Sequence variants of a nanobody against a START-like domain-containing protein

The target was a START-like domain-containing protein from Bacteroidota.

Target sequence: MRSKYELEYTLNCSPKVLFSRLSTPEGLCEWFADNVIVEGDVFTFHWSKSESKARLITLRENKLVRFEWLDSEEPSTNYFEFRINIEELSGSLALIISDFAEAEEKEDAIFLWDSQISDLKRLLGM

Starting nanobody (numbered sequentially along the chain): EVQLVESGGGVVQPGRSLRLSCAASGFTISKSYMHWVRQAPGKGLEWIGNIGRRGTTQYNPSLKSLVTISRDDSTNTLYLQMNSLRAEDTAIYYCAKDRFSSRRAGDIGLFHYWGKGTLVTVSS

In silico complex, binder last:
């Protein structure tokens, strides 16, 4: 059974700069995938010799981006989401990632997110 | 421990059909995305297709008309049916267990377990 998990990463950038890296093919191909092609609302992500397709289903400027995997067999657990949160008191920016994994896959999934976010941090000068 | 053992390879004449098997142990194949991949002599890896947890299949578009992937959950066995074989189908054929069931599923670089492969030679 796949279950939802969330990861939180503290970043040092403006919401607008981060949002562009989360919501556009140009931004996503710098850290998330090797290449990104968009037709309408469908994003095609390439890694090595494989590809995965997702539909951009929710877009709230500088706040939230949600993608739904088109190839998923499990419709209720077939999305991933980026949410931008600014801590009211500190002004710190957090990227919150929502995703789904089987219990035995979760550790590997988190490692992969950590690796991709490390690339994003380098892109942002962190 | 996870093991994948391919079988059914051998020398076959052009135009014939061949069915490969992949016996899995140490996990339940119906709980994973399972893939077939091949490597022709001197070439890189070529993804053939997969079968998902609910039995949905996907295929490399260039091979879609020539192959069918299926599985038998009662014997924990994955199958690759290949039709109208040609000399260019000569390759080592591997089955592989995907590390993931959705996020980046199908990324060959992230397949967790691989079989040792079975050689198919298409020759007259």
């Amino acid at each position: 059974m796949r279950s939802k998990y969330e990861l939180e990463y503290t970043l040092n950038c403006s919401p607008k700069v981060l949002f562009s890296r989360l919501s556009t093919p140009e931004g996503l191909c710098e850290w998330f995938a090797d290449n990104v092609i968009v037709e309408g609302d469908v994003f095609t992500f390439h890694w090595s010799k494989s590809e995965s397709k997702a539909r951009l289903i929710t877009l709230r400027e500088n706040k939230l981006v949600r993608f739904e995997w088109l190839d998923s067999e499990e419709p209720s657990t077939n999305y991933f989401e980026f949410r931008i949160n600014i801590e009211e008191l500190s002004g710190s920016l957090a990227l919150i990632i929502s995703d789904f994994a089987e219990a035995e896959e979760k550790e590997d999934a988190i490692f992969l997110w950590d690796s991709q976010i490390s690339d994003l941090k380098r892109l942002l000068g962190m | 421990e996870v093991q994948l053992v391919e079988s059914g390879g051998g020398v076959v004449q052009p135009g014939r059909s061949l069915r490969l098997s992949c016996a899995a142990s140490g996990f339940t194949i119906s709980k994973s995305y399972m893939h077939w991949v091949r490597q022709a002599p001197g070439k890189g890896l070529e993804w053939i297709g997969n079968i998902g947890r609910r039995g949905t299949t996907q295929y490399n578009p260039s091979l879609k008309s020539l192959v069918t992937i299926s599985r038998d959950d009662s014997t924990n066995t994955l199958y690759l049916q290949m039709n109208s074989l040609r000399a260019e189908d000569t390759a080592i054929y591997y089955c592989a267990k995907d590390r993931f069931s959705s996020r980046r599923a199908g990324d060959i670089g992230l397949f967790h377990y691989w079989g040792k492969g079975t050689l198919v030679t298409v020759s007259s």

All structures and effects on binding described here came from computation rather than experiment.

Step 1. Asp98Gln/Arg103Pro, both in CDR3, was predicted to boost binding greatly and became the running best. Arg103 had lain against target Leu112 and Trp113 and hydrogen-bonded to Gln116. In the shifted pose, Pro103 rested on target Ser52 and Trp69, with a backbone hydrogen bond to Ser52. Binder Arg104 took over the former partners of Arg103 and formed a salt bridge with target Asp99, while binder Arg99 lost its bridge to Asp108. Position 98 made no stable contact before or after. Proline may have stiffened the loop in a favorable shape, but the two mutations were not tested separately.

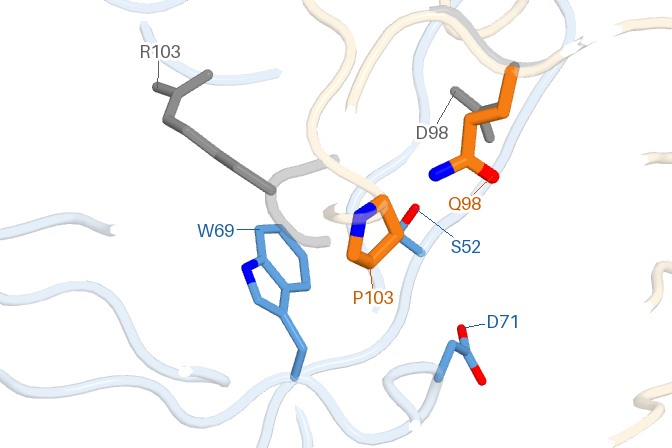
Arg103Pro and Asp98Gln near target Ser52, Trp69 and Asp71, with the old binder laid onto the new pose (old side chains gray, new ones orange, target residues blue). Only one of the repeated predictions is pictured each time, with dashes for its possible hydrogen bonds; the text counts only contacts that most of the models share.

Step 2. Thr56Tyr/Phe100Ile fell far below the running best in silico. In CDR2, Thr56 had held target Glu73 through backbone and side-chain hydrogen bonds, whereas the bulkier tyrosine only grazed Asp71 and Ser72. In CDR3, Ile100 stayed on the target helix at Asp108 and Ala109, exchanging Glu105 for Leu112 as the pose shifted. The lost bonds to Glu73 were a plausible cost.

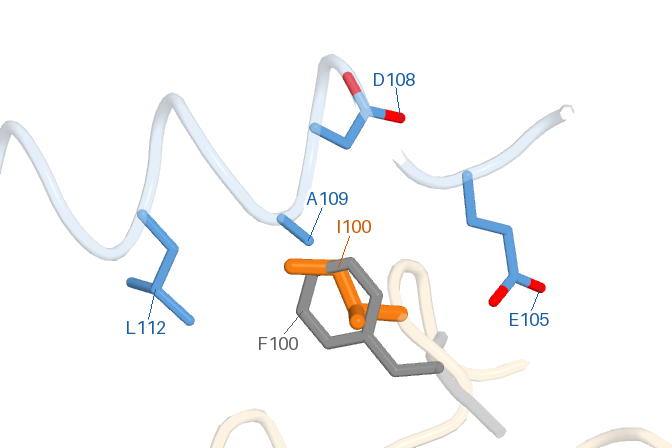
Phe100Ile beside target Glu105, Asp108, Ala109 and Leu112.

Step 3. Gly52Lys/Thr56Tyr/Gln58Tyr was predicted to diminish binding sharply. No reliable complex emerged, so only the earlier contacts could be interpreted: Gly52 had lightly touched target Glu73, Thr56 had bonded to it, and Gln58 had leaned on Asp71. Enlarging all three side chains together may have crowded this part of CDR2.

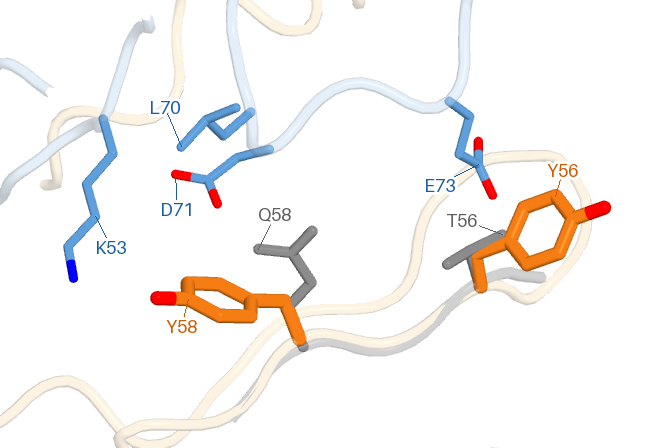
Gln58Tyr and Thr56Tyr laid onto the earlier pose, near target Lys53, Leu70, Asp71 and Glu73.

Step 4. Thr56Asn/Phe100Asn/Phe111Ala underperformed by a wide margin in silico, and its placement was uncertain. Binder Phe100 had covered target Glu105, Asp108 and Ala109, a helical surface that a small polar amide would probably cover poorly. The threonine that bonded to target Glu73 was also replaced, while Phe111 had only brushed target Lys49.

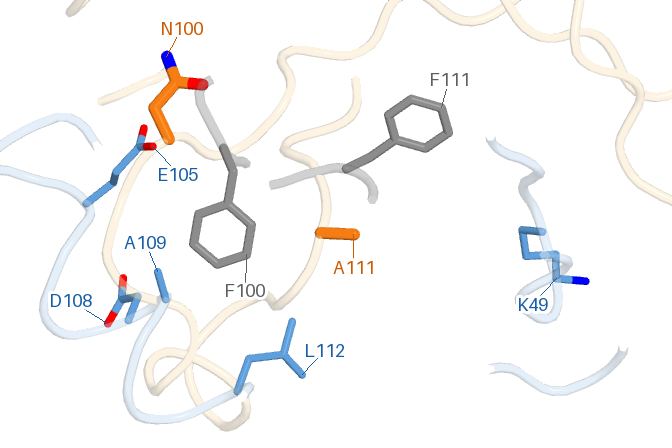
Phe100Asn and Phe111Ala laid onto the earlier pose, with target Lys49, Glu105, Asp108 and Ala109.

Step 5. A large loss of binding was predicted for Arg54Glu/Ser101Arg/Leu110Gln, which gave no dependable pose. Arg54 had lain against target Glu73, where a glutamate would be expected to meet repulsion. Ser101 had hydrogen-bonded to target Arg2 and Glu105, a setting that may not accept a long, positive side chain. Leu110, previously against target Ser50, became polar as well.

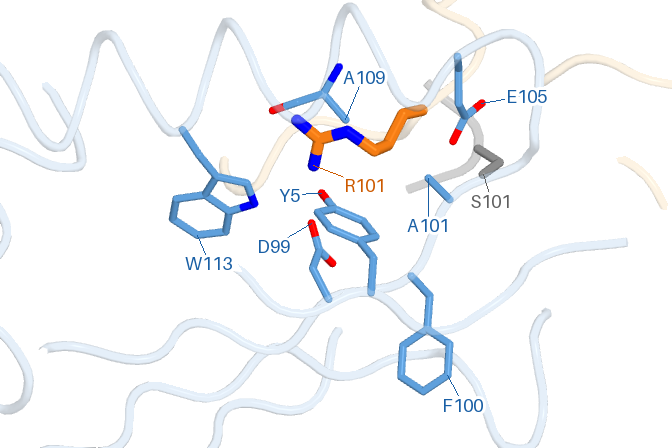
Ser101Arg laid onto the earlier pose, among target Tyr5, Asp99, Glu105 and Trp113.

Step 6. Tyr33Lys/Ser102Gly/Arg104Gly was predicted to diminish binding greatly, and the binder could not be placed reliably. The Arg104 side chain had rested on target Trp69, Leu112 and Trp113 while engaging Asp99 and Gln116, none of which glycine could reproduce. Tyr33 in CDR1 had hydrogen-bonded to the backbone of target Glu73. Ser102 had made little contact, although two new glycines may have loosened CDR3.

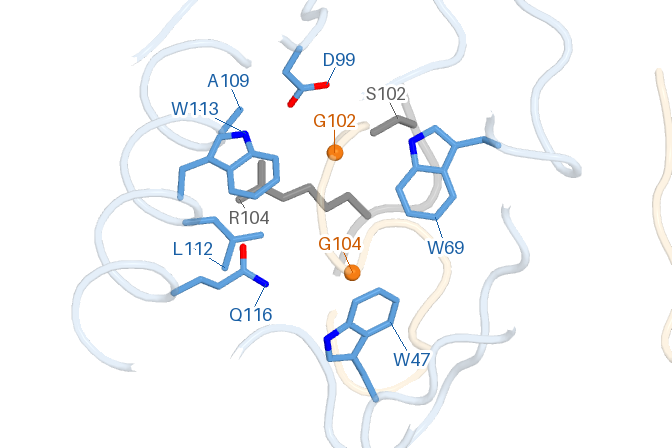
Arg104Gly and Ser102Gly laid onto the earlier pose, with target Trp69, Asp99, Leu112, Trp113 and Gln116.

Step 7. With Tyr33His/Gly52Asn/Phe100Tyr, the design underperformed severely in silico. The shorter histidine might not reach the backbone of target Glu73 as Tyr33 had, and Tyr100 added a hydroxyl to a ring that had lain on the target helix. Without a trustworthy pose, neither these effects nor that of Asn52 could be established.

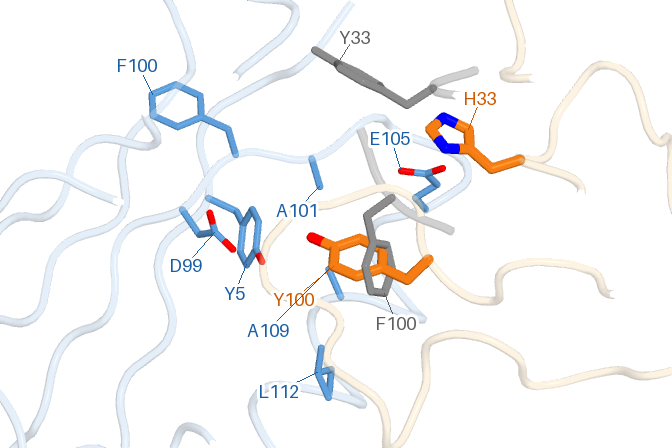
Phe100Tyr and Tyr33His with target Tyr5, Asp99, Glu105, Ala109 and Leu112.

Step 8. Predicted binding dropped steeply with Arg54Leu/Arg104Ser, and no convincing complex was obtained. Serine was too short to replace Arg104 along the target tryptophans and had no charge to pair with Asp99. Leu54 removed another positive charge, beside target Glu73, so both mutations probably worsened the match to this acidic surface.

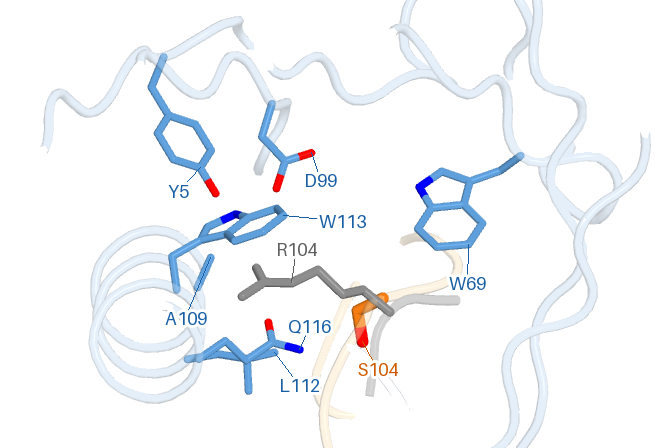
Arg104Ser among target Trp69, Asp99, Leu112, Trp113 and Gln116.

Step 9. Phe100Leu/Gly106Ala/Ile108Pro, all in CDR3, greatly underperformed the running best in silico. Leu100 remained on the target helix, Ala106 made a backbone hydrogen bond to target Ser50, and Pro108 met Ser48, whereas Ile108 had met Leu112. As the pose shifted, binder Arg53 lost its backbone bond to target Glu73 and its salt bridge with Glu102. These losses in CDR2 may have outweighed the local gains.

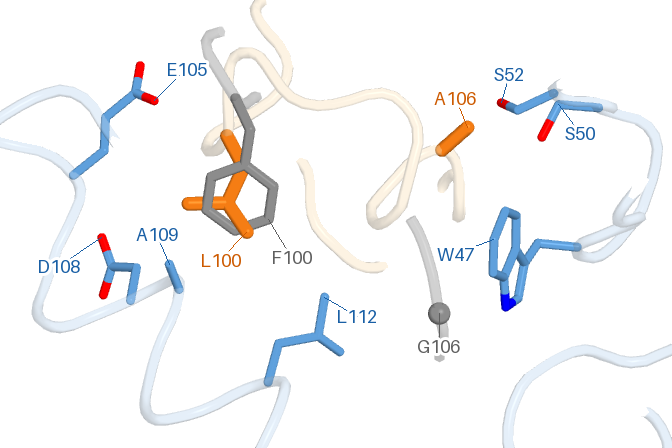
Phe100Leu and Gly106Ala with target Trp47, Ser50, Asp108, Ala109 and Leu112.

Step 10. Gly52Ala/Ser101Glu/Pro103Arg was predicted to diminish binding strongly, leaving the pose unresolved. Glu101 put a carboxylate where serine had bonded to target Glu105, a likely source of repulsion. Restoring Arg103 removed the proline that had sat on target Ser52 and Trp69. The role of Ala52 could not be separated from these.

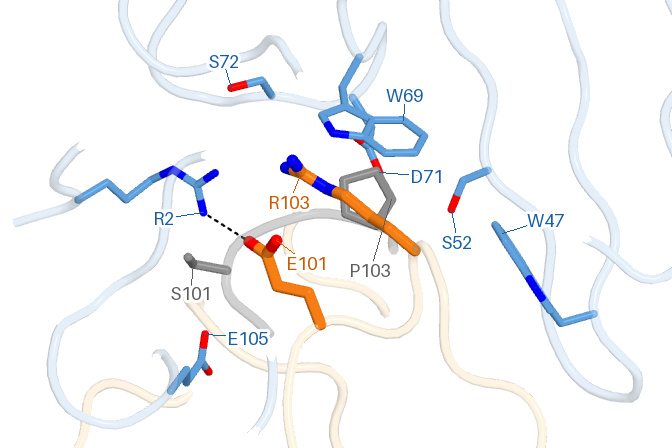
Pro103Arg and Ser101Glu near target Arg2, Ser52, Trp69 and Glu105.

Step 11. Tyr33Asn/Arg53His/Pro103Met underperformed in silico, and the binder adopted a different pose. Arg53, despite lying near the like-charged target Arg2, had formed salt bridges with Glu74 and Glu102; the mostly neutral histidine instead rested on Glu104. Asn33 and Met103 scarcely reached the target, giving up the hydrogen bonds to Glu73 and Ser52, respectively. The loss of anchors in all three CDRs probably accounted for the result.

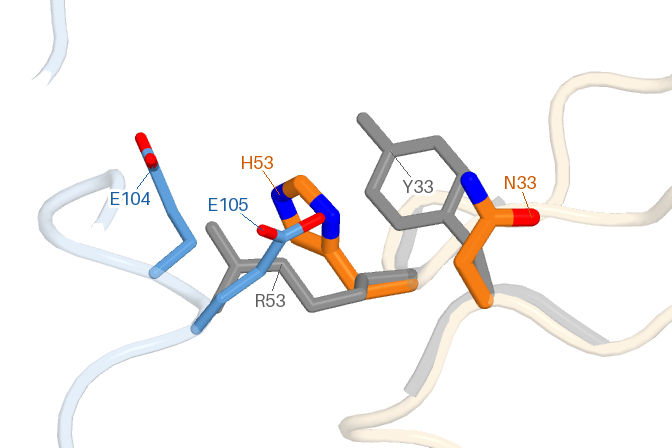
Arg53His and Tyr33Asn near target Glu104 and Glu105, with the old binder laid onto the new pose.

Step 12. For Thr56His/Phe100Arg/Arg104Leu, much weaker binding was predicted, with no well-defined pose. The mutations altered the partners of target Glu73, the helix face and Asp99 at once. Leu104 retained nonpolar bulk, but could supply neither the salt bridge to target Asp99 nor a side-chain hydrogen bond.

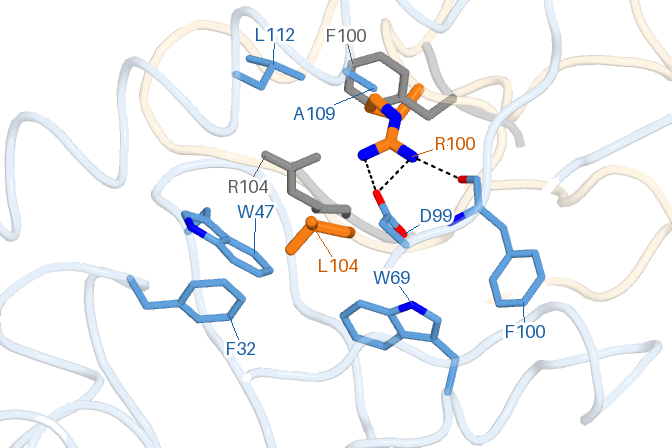
Arg104Leu and Phe100Arg with target Trp47, Trp69, Asp99, Ala109 and Leu112.

Step 13. Ser101Asp/Pro103Thr/Ala105Leu trailed the running best by far in silico and could not be positioned with confidence. As in step 10, an acid was introduced beside target Glu105 while the proline was removed, possibly combining repulsion with a more flexible loop. Leucine may also have been too large where Ala105 had met target Trp47.

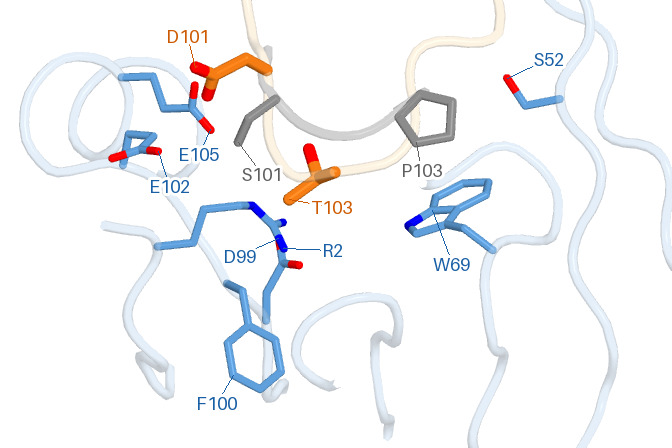
Ser101Asp and Pro103Thr laid onto the earlier pose, near target Arg2, Ser52, Trp69 and Glu105.

Step 14. Gln98Met/Ala105Pro/His112Asn was predicted to diminish binding markedly, and the modelled complex was unreliable. Of the replaced residues, only Ala105 had made steady contact, with target Trp47. A proline there may have distorted the backbone next to binder Arg104, although indirect effects of the other mutations were not excluded.

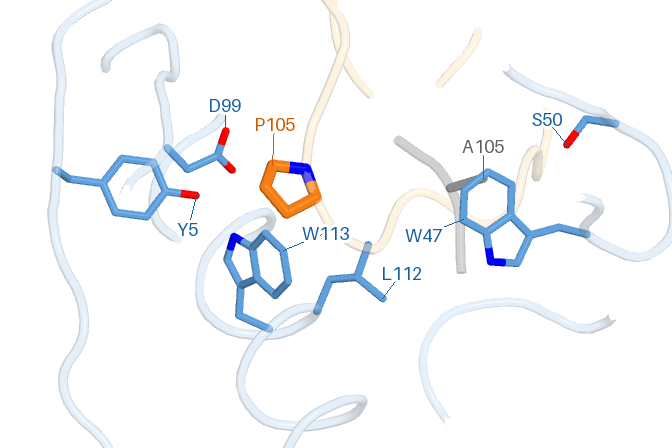
Ala105Pro laid onto the earlier pose, beside target Trp47, Ser50, Leu112 and Trp113.

Step 15. Tyr33Val/Arg104His underperformed heavily in silico and yielded no credible pose. Valine lacked the hydroxyl and reach of Tyr33, which had bonded to the backbone of target Glu73. Histidine, shorter than arginine and largely uncharged, was probably a poor partner for target Asp99.

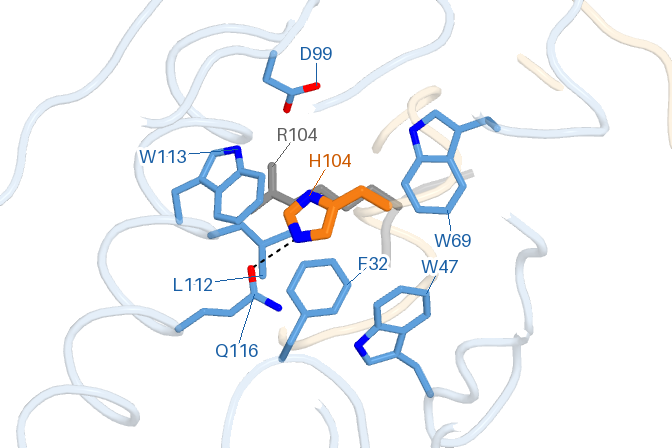
Arg104His among target Trp69, Asp99, Leu112, Trp113 and Gln116.

Step 16. Gly52Arg/Arg99Ser/His112Asn was predicted to boost binding and became the running best. Where Gly52 had only skimmed target Glu73, Arg52 lay against Asp71, formed a salt bridge with it and hydrogen-bonded to its backbone. Binder positions 99 and 112 made little or no contact before or after. The pose shifted, bringing framework Trp47 onto target Lys49 and Ser50. Binder Arg53 escaped target Arg2 but lost its bridge to Glu74, and Tyr33 lost its bond to Glu73, suggesting that this bond was dispensable. The Asp71 contacts offered the simplest explanation, though Arg52 was not tested alone. Lysine at this position had fared poorly in step 3, perhaps because of the accompanying mutations or its more limited hydrogen bonding.

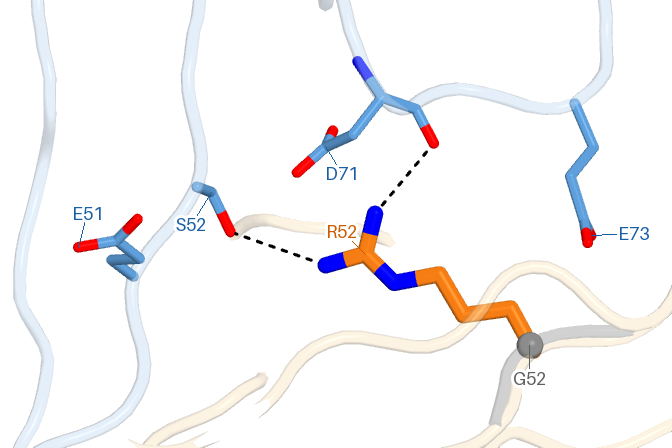
Gly52Arg near target Glu51, Ser52, Asp71 and Glu73, with the old binder laid onto the new pose.

The best design overall carried the mutations of steps 1 and 16, Gly52Arg/Asp98Gln/Arg99Ser/Arg103Pro/His112Asn. It far outperformed the starting nanobody in silico, and its interface was predicted with moderate confidence.

Final sequence: EVQLVESGGGVVQPGRSLRLSCAASGFTISKSYMHWVRQAPGKGLEWIGNIRRRGTTQYNPSLKSLVTISRDDSTNTLYLQMNSLRAEDTAIYYCAKQSFSSPRAGDIGLFNYWGKGTLVTVSS

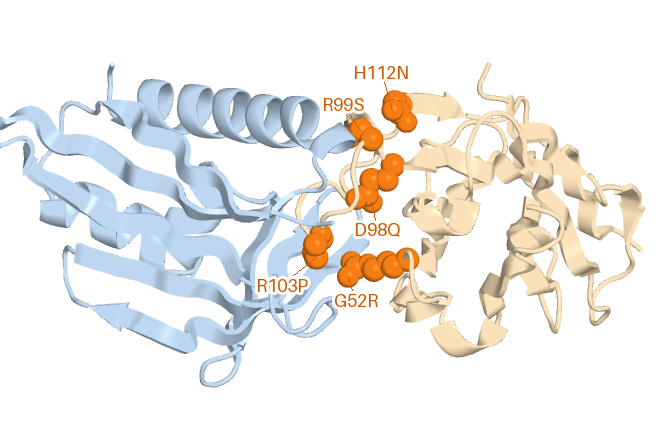
The whole final complex, with the target pale blue, the binder pale orange and the side chains that differ from the start as orange spheres.

Taken together, the predictions favored a binder anchored through CDR2 and CDR3, although the preference at each position remained an inference because every step combined mutations. In CDR2, they favored arginines at 52, 53 and 54 to pair with target Asp71, Glu102 and Glu74, respectively, and a small hydroxyl residue, Thr56, to hold Glu73 together with the loop backbone. In CDR3, they favored Phe100 on the target helix, a small neutral hydrogen-bonding residue at 101 beside target Glu105, and Pro103 against target Trp69. Arg104 appeared central, offering both a long side chain for the target tryptophans and a charge for Asp99. The predictions disfavored variants that replaced binder Thr56, Phe100, Pro103 or Arg104, placed acids at 54 or 101, or put leucine or proline in place of Ala105.